The target is the antenna protein from Eurybiavirus, or possibly one domain of it.

Target sequence: MKKTLNDTFCEWFEGEFDNWTQAASNPTKWAHIIVKHEKISEYRYHTSSRYSYMDKPYREQTVDIEYVCPELIIVHNPACDIVFKWTGIYFEGESDPDCEWNGQPLESKARLYENEYHTWDVGYWEGSEGFFHFKKNV

Starting minibinder: GLEEFKELLQDPEFQEIIKDILKELIEEYGKEEVAEMLKEEFKEIFEDEDIDEKEILFLINAVFAPYNDKHPPADNQ

Predicted starting complex, target first:
Amino acid sequence: MKKTLNDTFCEWFEGEFDNWTQAASNPTKWAHIIVKHEKISEYRYHTSSRYSYMDKPYREQTVDIEYVCPELIIVHNPACDIVFKWTGIYFEGESDPDCEWNGQPLESKARLYENEYHTWDVGYWEGSEGFFHFKKNV
Amino acid sequence: GLEEFKELLQDPEFQEIIKDILKELIEEYGKEEVAEMLKEEFKEIFEDEDIDEKEILFLINAVFAPYNDKHPPADNQ
């Protein structure tokens, strides 16, 4: 059966990820974060993020997936849409201009690969100068 | 013990104590030197628990996280 780009997005997006390699290499700079994308359906996920030393997530949300066309997918967070575009190799995501976090404007960038998920909240905190490099836990 | 220390890391009041201590040490010595100092302390304190490099790095990361991160990452959830 031929796999669509929509099927590919769902397969890559689902799972648990962490940035241990990044955090261990620079423990004073990069927090060790565990990200979990739990699939409810192809259109809806439970998502959570936690510091590795904490039992409870600092963020937990349900997101809706809108499949606009094969190369364009929108992840709807409650106040922040992330628009993913297929580049030919990976999905490149960028926050909608109206995106907010805790009532504040937010610029967020993402990259989604088969076994990696990268995120960068540009200028969100002092020293936010690059992507978190999450790798999928198998 | 090590497991008791990990449980303390869950506690916001303990996190605030650590953050205050780190602020003073970092202002005097810088983050990198403080991290090396803490590595050696964790090796000594937990010597009897057969702690390995991965756990030491975990503890270093956990101790610095409250100091560094005034705002949790707003990743794409």

All structures and binding effects described here come from computer modelling, and none has been measured.

The first variant, I60Y, is predicted to diminish binding. I60, on the binder's fourth helix, rests against target P27. Tyrosine keeps that contact and reaches target T28, but the binder shifts, picking up contacts with target W125 and E126 while binder F58 leaves target S52. The larger ring may fit only by displacing the helix, so the starting design stays.

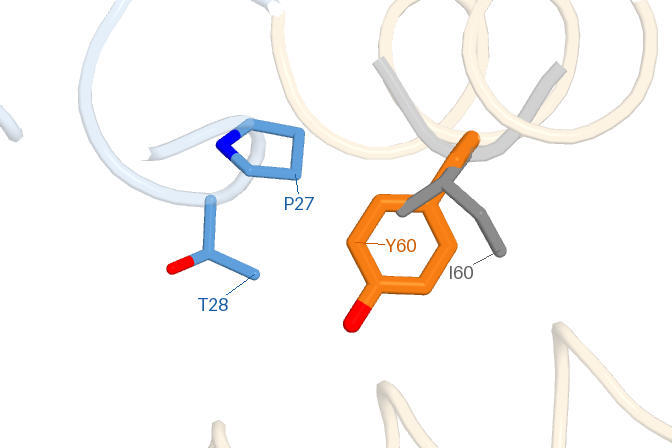
I60Y beside target P27 and T28, with the old side chain in gray, the new one in orange and target residues in blue. Here and below, any dashes link polar atoms that lie close in one sampled model; only those that persist from model to model count as bonds in the text.

With F58L+I60R+N61Y+D69S, computed binding goes down sharply, and the model cannot place the binder reliably. Before the change, binder F58 lies against target W20, S52 and Y53, I60 meets P27, and N61 hydrogen-bonds to the backbone of W30 and H32. Binder D69 only grazes target Y51. Losing the aromatic ring or the small amide could be costly, but no single mutation can be blamed.

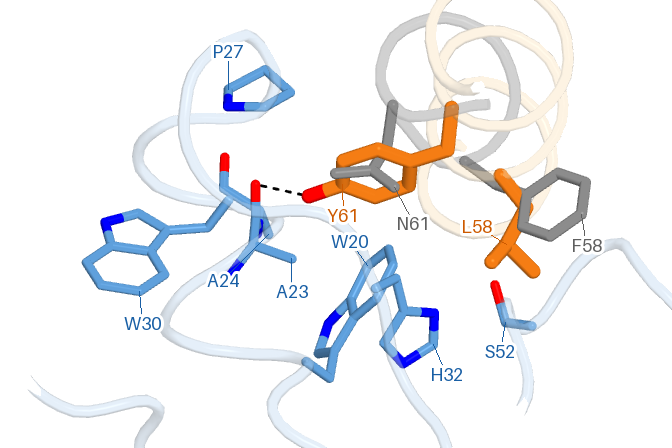
N61Y and F58L near target W20, P27, W30, H32 and S52.

A62W is predicted to be very damaging and yields no dependable complex. The binder's alanine sits against target Y53 on the contact face of helix 4. A methyl group lets the helix approach that ring closely, and there is probably no room for an indole.

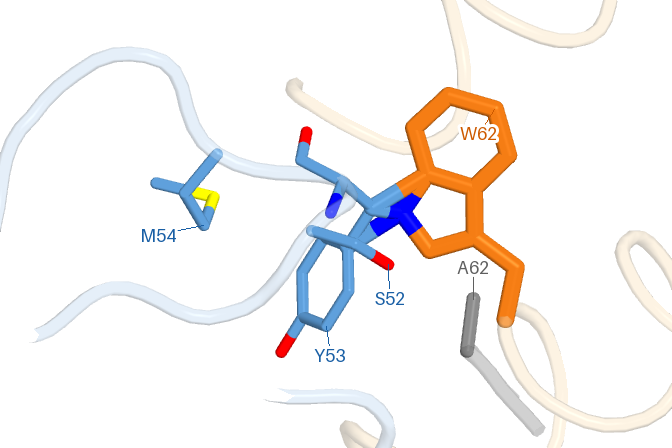
A62W next to target S52, Y53 and M54.

The calculation strongly disfavors N61R, again without settling on a binding mode. Binder N61 packs against target H32 while bonding to the main chain of W30 and H32. Its short amide can both donate and accept hydrogen bonds, whereas arginine is long, charged and only donates. Together with the earlier tyrosine, this suggests a site that suits a compact polar group.

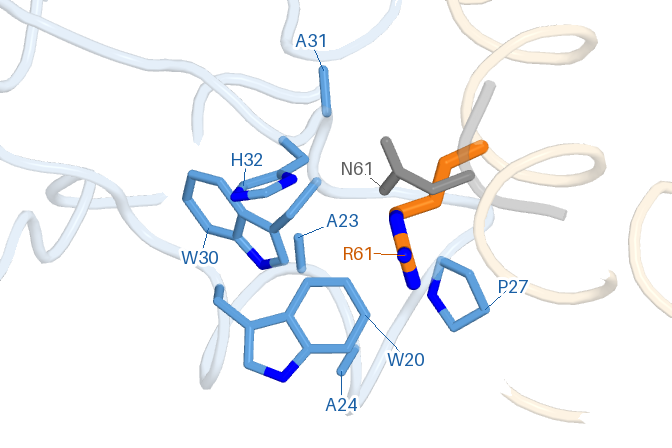
N61R among target P27, W30, A31 and H32.

Q10S+F58I is predicted to weaken binding. On binder helix 1, Q10 hydrogen-bonds to the backbone of target Y53 and D55, and the shorter serine keeps only the contact with M54. Isoleucine at binder 58 still meets target W20 but lets go of S52 and Y53. The binder slides, gaining contacts around target Y124 to E126 while its A65 loses target Y53. Both mutations loosen the hold near Y53, so either could be responsible.

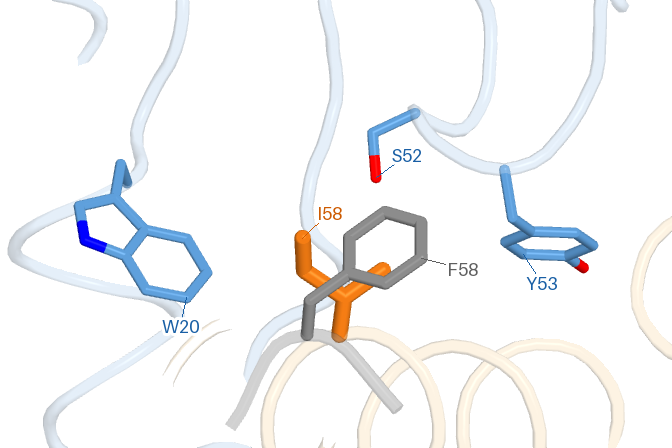
F58I with target W20, S52 and Y53.

D75Y is predicted to boost binding and becomes the best design so far. The aspartate, in the binder's C-terminal loop, makes only glancing contact with target Y58 and R59. Tyrosine lies against target R59 and N77, and its main chain hydrogen-bonds to R59 and D121. The backbone of binder Q77 also gains a bond to target H37. The broad ring probably helps seat the tail where its backbone can find partners.

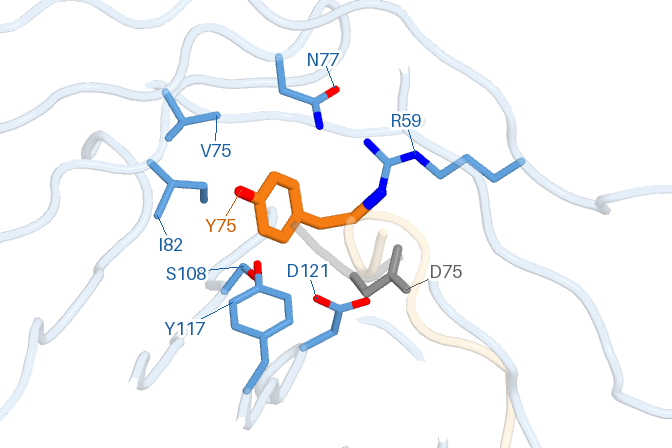
D75Y with target R59, N77, Y117 and D121.

On that background, P72V is predicted to be tolerated, with little change in binding. The binder's loop proline touches target Y51 and Y58, and valine keeps both while adding I33. Binder K70 and H71 also gain contacts with target W125 and K29, respectively. Either small nonpolar residue seems to suit this patch, but the extra contacts bring no clear benefit, and proline is kept.

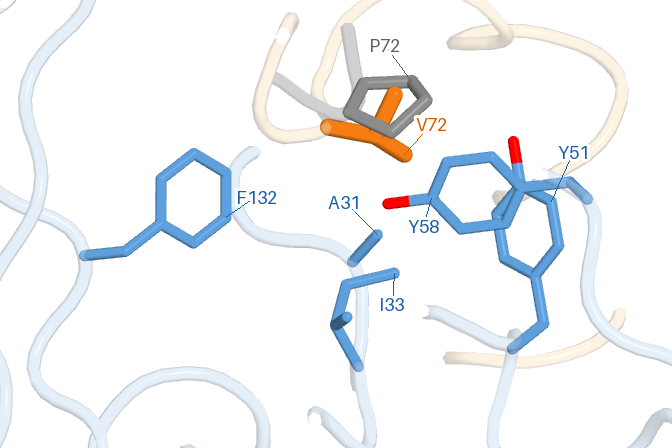
P72V near target I33, Y51 and Y58.

Computed binding hardly moves with Q77N. The binder's terminal residue trades a hydrogen bond from its backbone to target H37 for one to target Y117. Neither bond uses the side chain, which may be why shortening the amide matters so little. Glutamine stays.

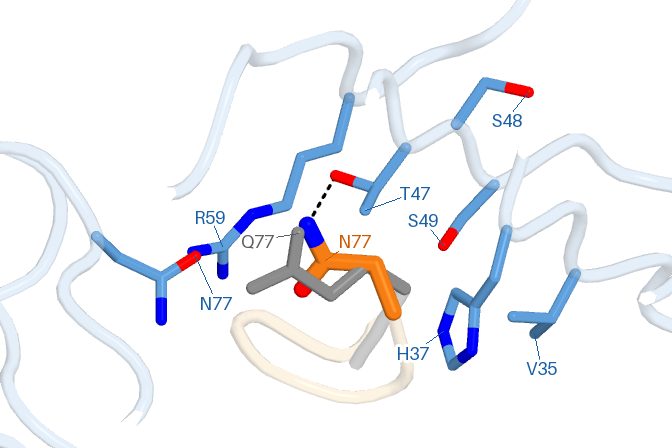
Q77N at the binder's end, near target V35, H37 and R59.

Q10I+A62Y is heavily disfavored by the calculation, which finds no convincing arrangement of the two proteins. Isoleucine cannot make binder Q10's side-chain hydrogen bonds to the backbone of target Y53 and D55. Tyrosine puts a large ring where binder A62 meets Y53. Crowding at 62 would agree with the tryptophan result, although the two mutations are not separated here.

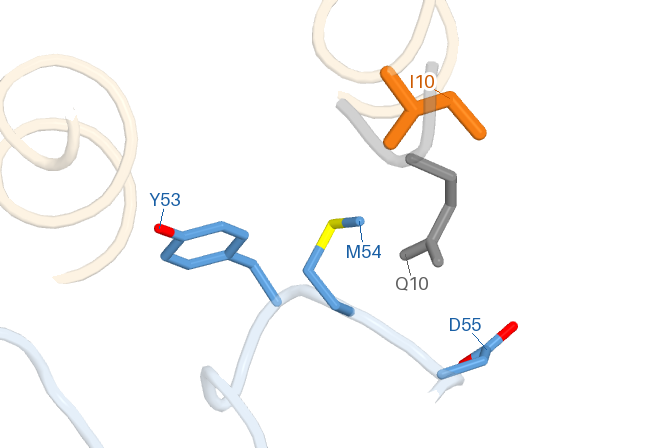
Q10I beside target Y53, M54 and D55.

Computed binding goes up with I17F+A65V, and both mutations are carried forward. Binder position 17, on helix 2, has no lasting contact with the target as either residue. On helix 4, A65 touches target Y51 and Y53, and valine keeps these while reaching A31, though binder P72 loses target Y51. A modestly larger hydrophobic group filling spare room is the likeliest explanation, but F17 could contribute through the binder's own packing.

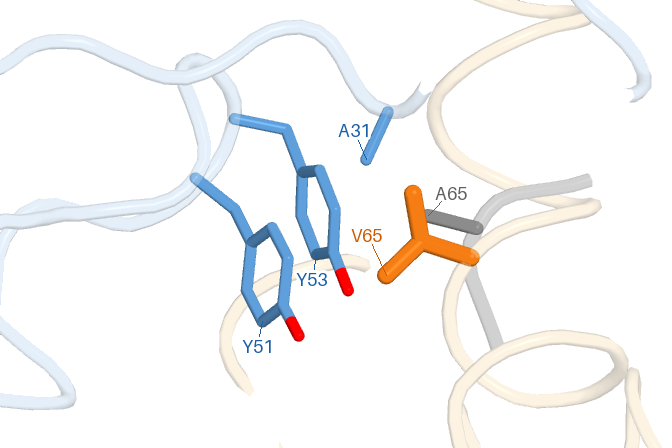
A65V among target A31, Y51 and Y53.

F58I, now on its own, is predicted to diminish binding greatly. As before, the binder's isoleucine holds target W20 but loses S52 and Y53. Binder N61 also comes off target P27, and a new contact between binder L57 and target A24 does not compensate. This isolates position 58, where hydrophobicity alone seems insufficient and a broad ring appears necessary to span W20 and Y53. Phenylalanine is retained.

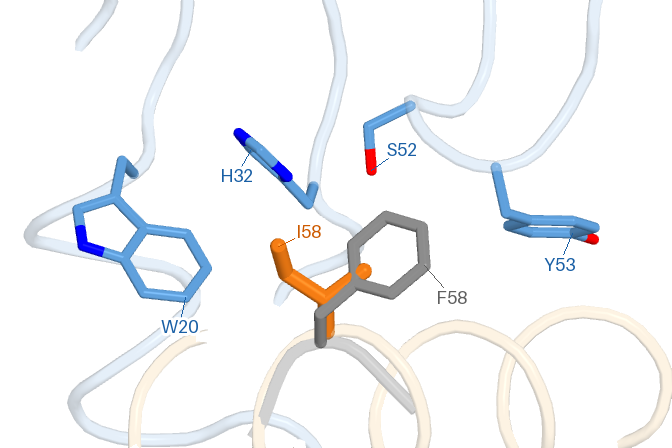
F58I with target W20, H32, S52 and Y53.

E3K+D20N+A35F+F58W is predicted to be advantageous, making it the best design so far. Binder positions 3 and 20 form no persistent target contacts before or after. On helix 3, A35 only brushes target T28, whereas phenylalanine packs against P27 and T28. Binder K31 regains a hydrogen bond to the T28 backbone, and I60 loses P27. W58 preserves the aromatic bridge between target W20 and Y53 and adds a hydrogen bond to S52, which an indole NH allows. The two rings are plausible contributors, but the credit belongs to the set.

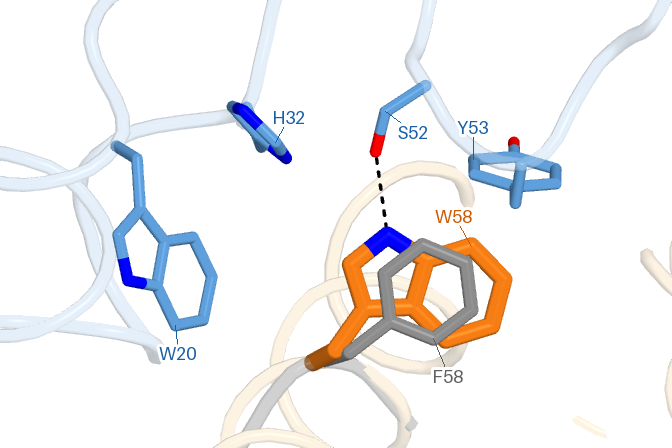
F58W with target W20, H32, S52 and Y53.

For N68E, computed binding falls steeply. Binder N68, at the end of helix 4, hydrogen-bonds to the backbone of target T28, and glutamate scarcely reaches that residue. Binder K31 loses its bond to T28 too, and the tail rearranges, leaving target Y124 and Y58 while gaining contacts with Y51 and W101. A carboxylate cannot donate to a backbone carbonyl as an amide can, which may explain the loss.

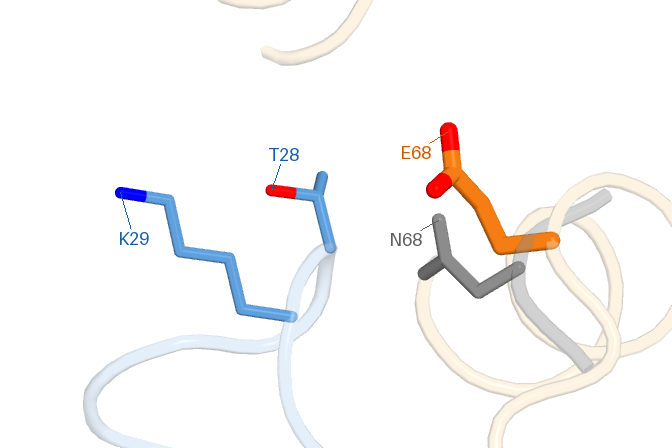
N68E beside target T28 and K29.

F64N+Y75R is predicted to be highly damaging. Asparagine at binder 64 still touches target T28, but offers less nonpolar surface than phenylalanine, and both binder K31 and N68 lose their bonds to the T28 backbone. Arginine at binder 75 keeps the main-chain bond to target R59, yet gives up the packing on target N77 and brings a positive charge close to R59. Either the weaker grip on T28 or the repulsion could account for the result.

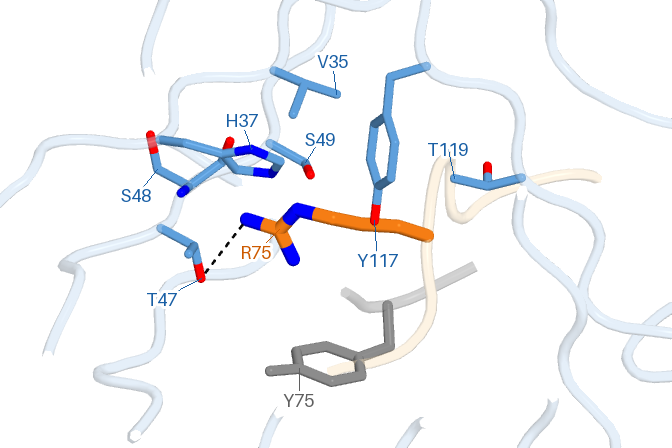
Y75R near target V35, H37, S49 and Y117.

The calculation strongly disfavors Q10Y+W58V+P72I+N76Y. Binder Y10 keeps target M54 and the bond to the D55 backbone but loses the bond to Y53. V58 retains only target W20, and I72 moves from target Y58 to F132. Binder Y76 preserves a hydrogen bond to target N77 and adds packing there and on I82. The loss of S52 and Y53 at binder 58 echoes F58I, making W58V the leading suspect, though it is not tested alone.

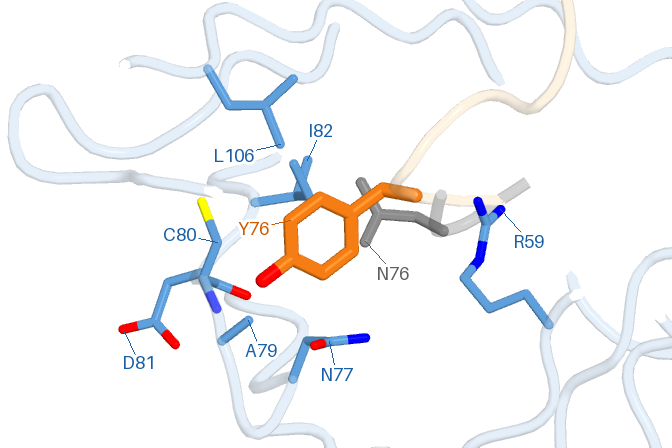
N76Y near target R59, N77, C80 and I82.

With P66R+Q77R, computed binding drops a long way, and the binder's placement becomes uncertain. Binder P66, in helix 4, has only marginal contact with target Y53, while terminal Q77 rests on target Y117. Those light contacts do not explain so large an effect. Replacing proline might alter the helix, or the long cationic side chains might fit poorly. Neither mutation is kept.

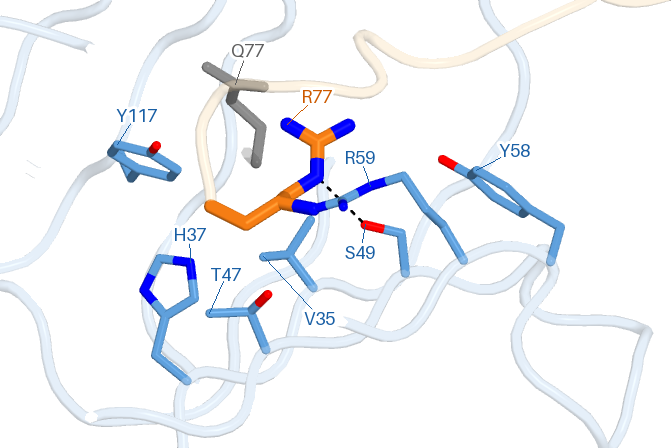
Q77R near target H37, R59 and Y117.

The best design overall carries E3K+I17F+D20N+A35F+F58W+A65V+D75Y. It is predicted to bind far better than the starting design, and its interface is modelled with confidence.

Final sequence: GLKEFKELLQDPEFQEFIKNILKELIEEYGKEEVFEMLKEEFKEIFEDEDIDEKEILWLINAVFVPYNDKHPPAYNQ

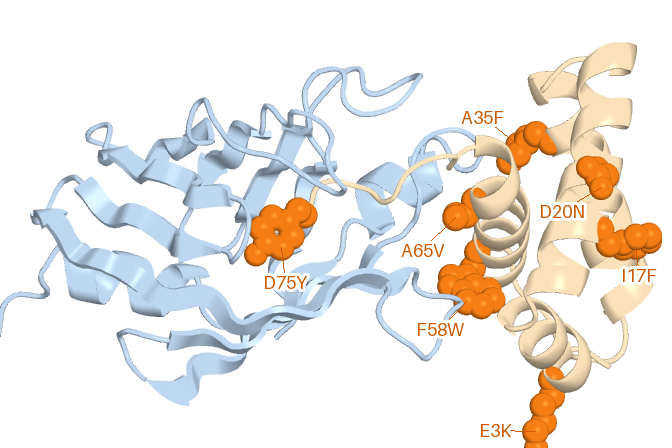
The whole final complex, with the target in pale blue, the binder in pale orange and the side chains that differ from the start as orange spheres.

Against this target, the predictions favor a closely fitted helix 4. Binder position 58 needs an aromatic ring spanning target W20 and Y53, with tryptophan also bonding to S52. Position 62 is best left as alanine against Y53, while 65 accommodates valine among target A31, Y51 and Y53. The short amides of binder N61 and N68 are favored for bonding to the target backbone between P27 and H32. Binder F35 and F64 cover the P27 and T28 patch, and Q10 bonds to the backbone of target Y53 and D55, although these three are only ever changed alongside other mutations.

In the tail, the predictions favor tyrosine at binder 75, near target R59 and N77. They accept proline or valine at binder 72 and either amide at binder 77. The final model also has a salt bridge from binder K70 to target E126, and binder P73 nestled among target I33, Y58 and F132, though neither position is varied.

The calculations argue against aliphatic residues at binder 58, bulky ones at 61 and 62, tyrosine at 60 and glutamate at 68, and, less conclusively, against a positive charge beside target R59. Added contacts elsewhere generally do not make up for losing the aromatic bridge or the hydrogen bonds to the target's backbone.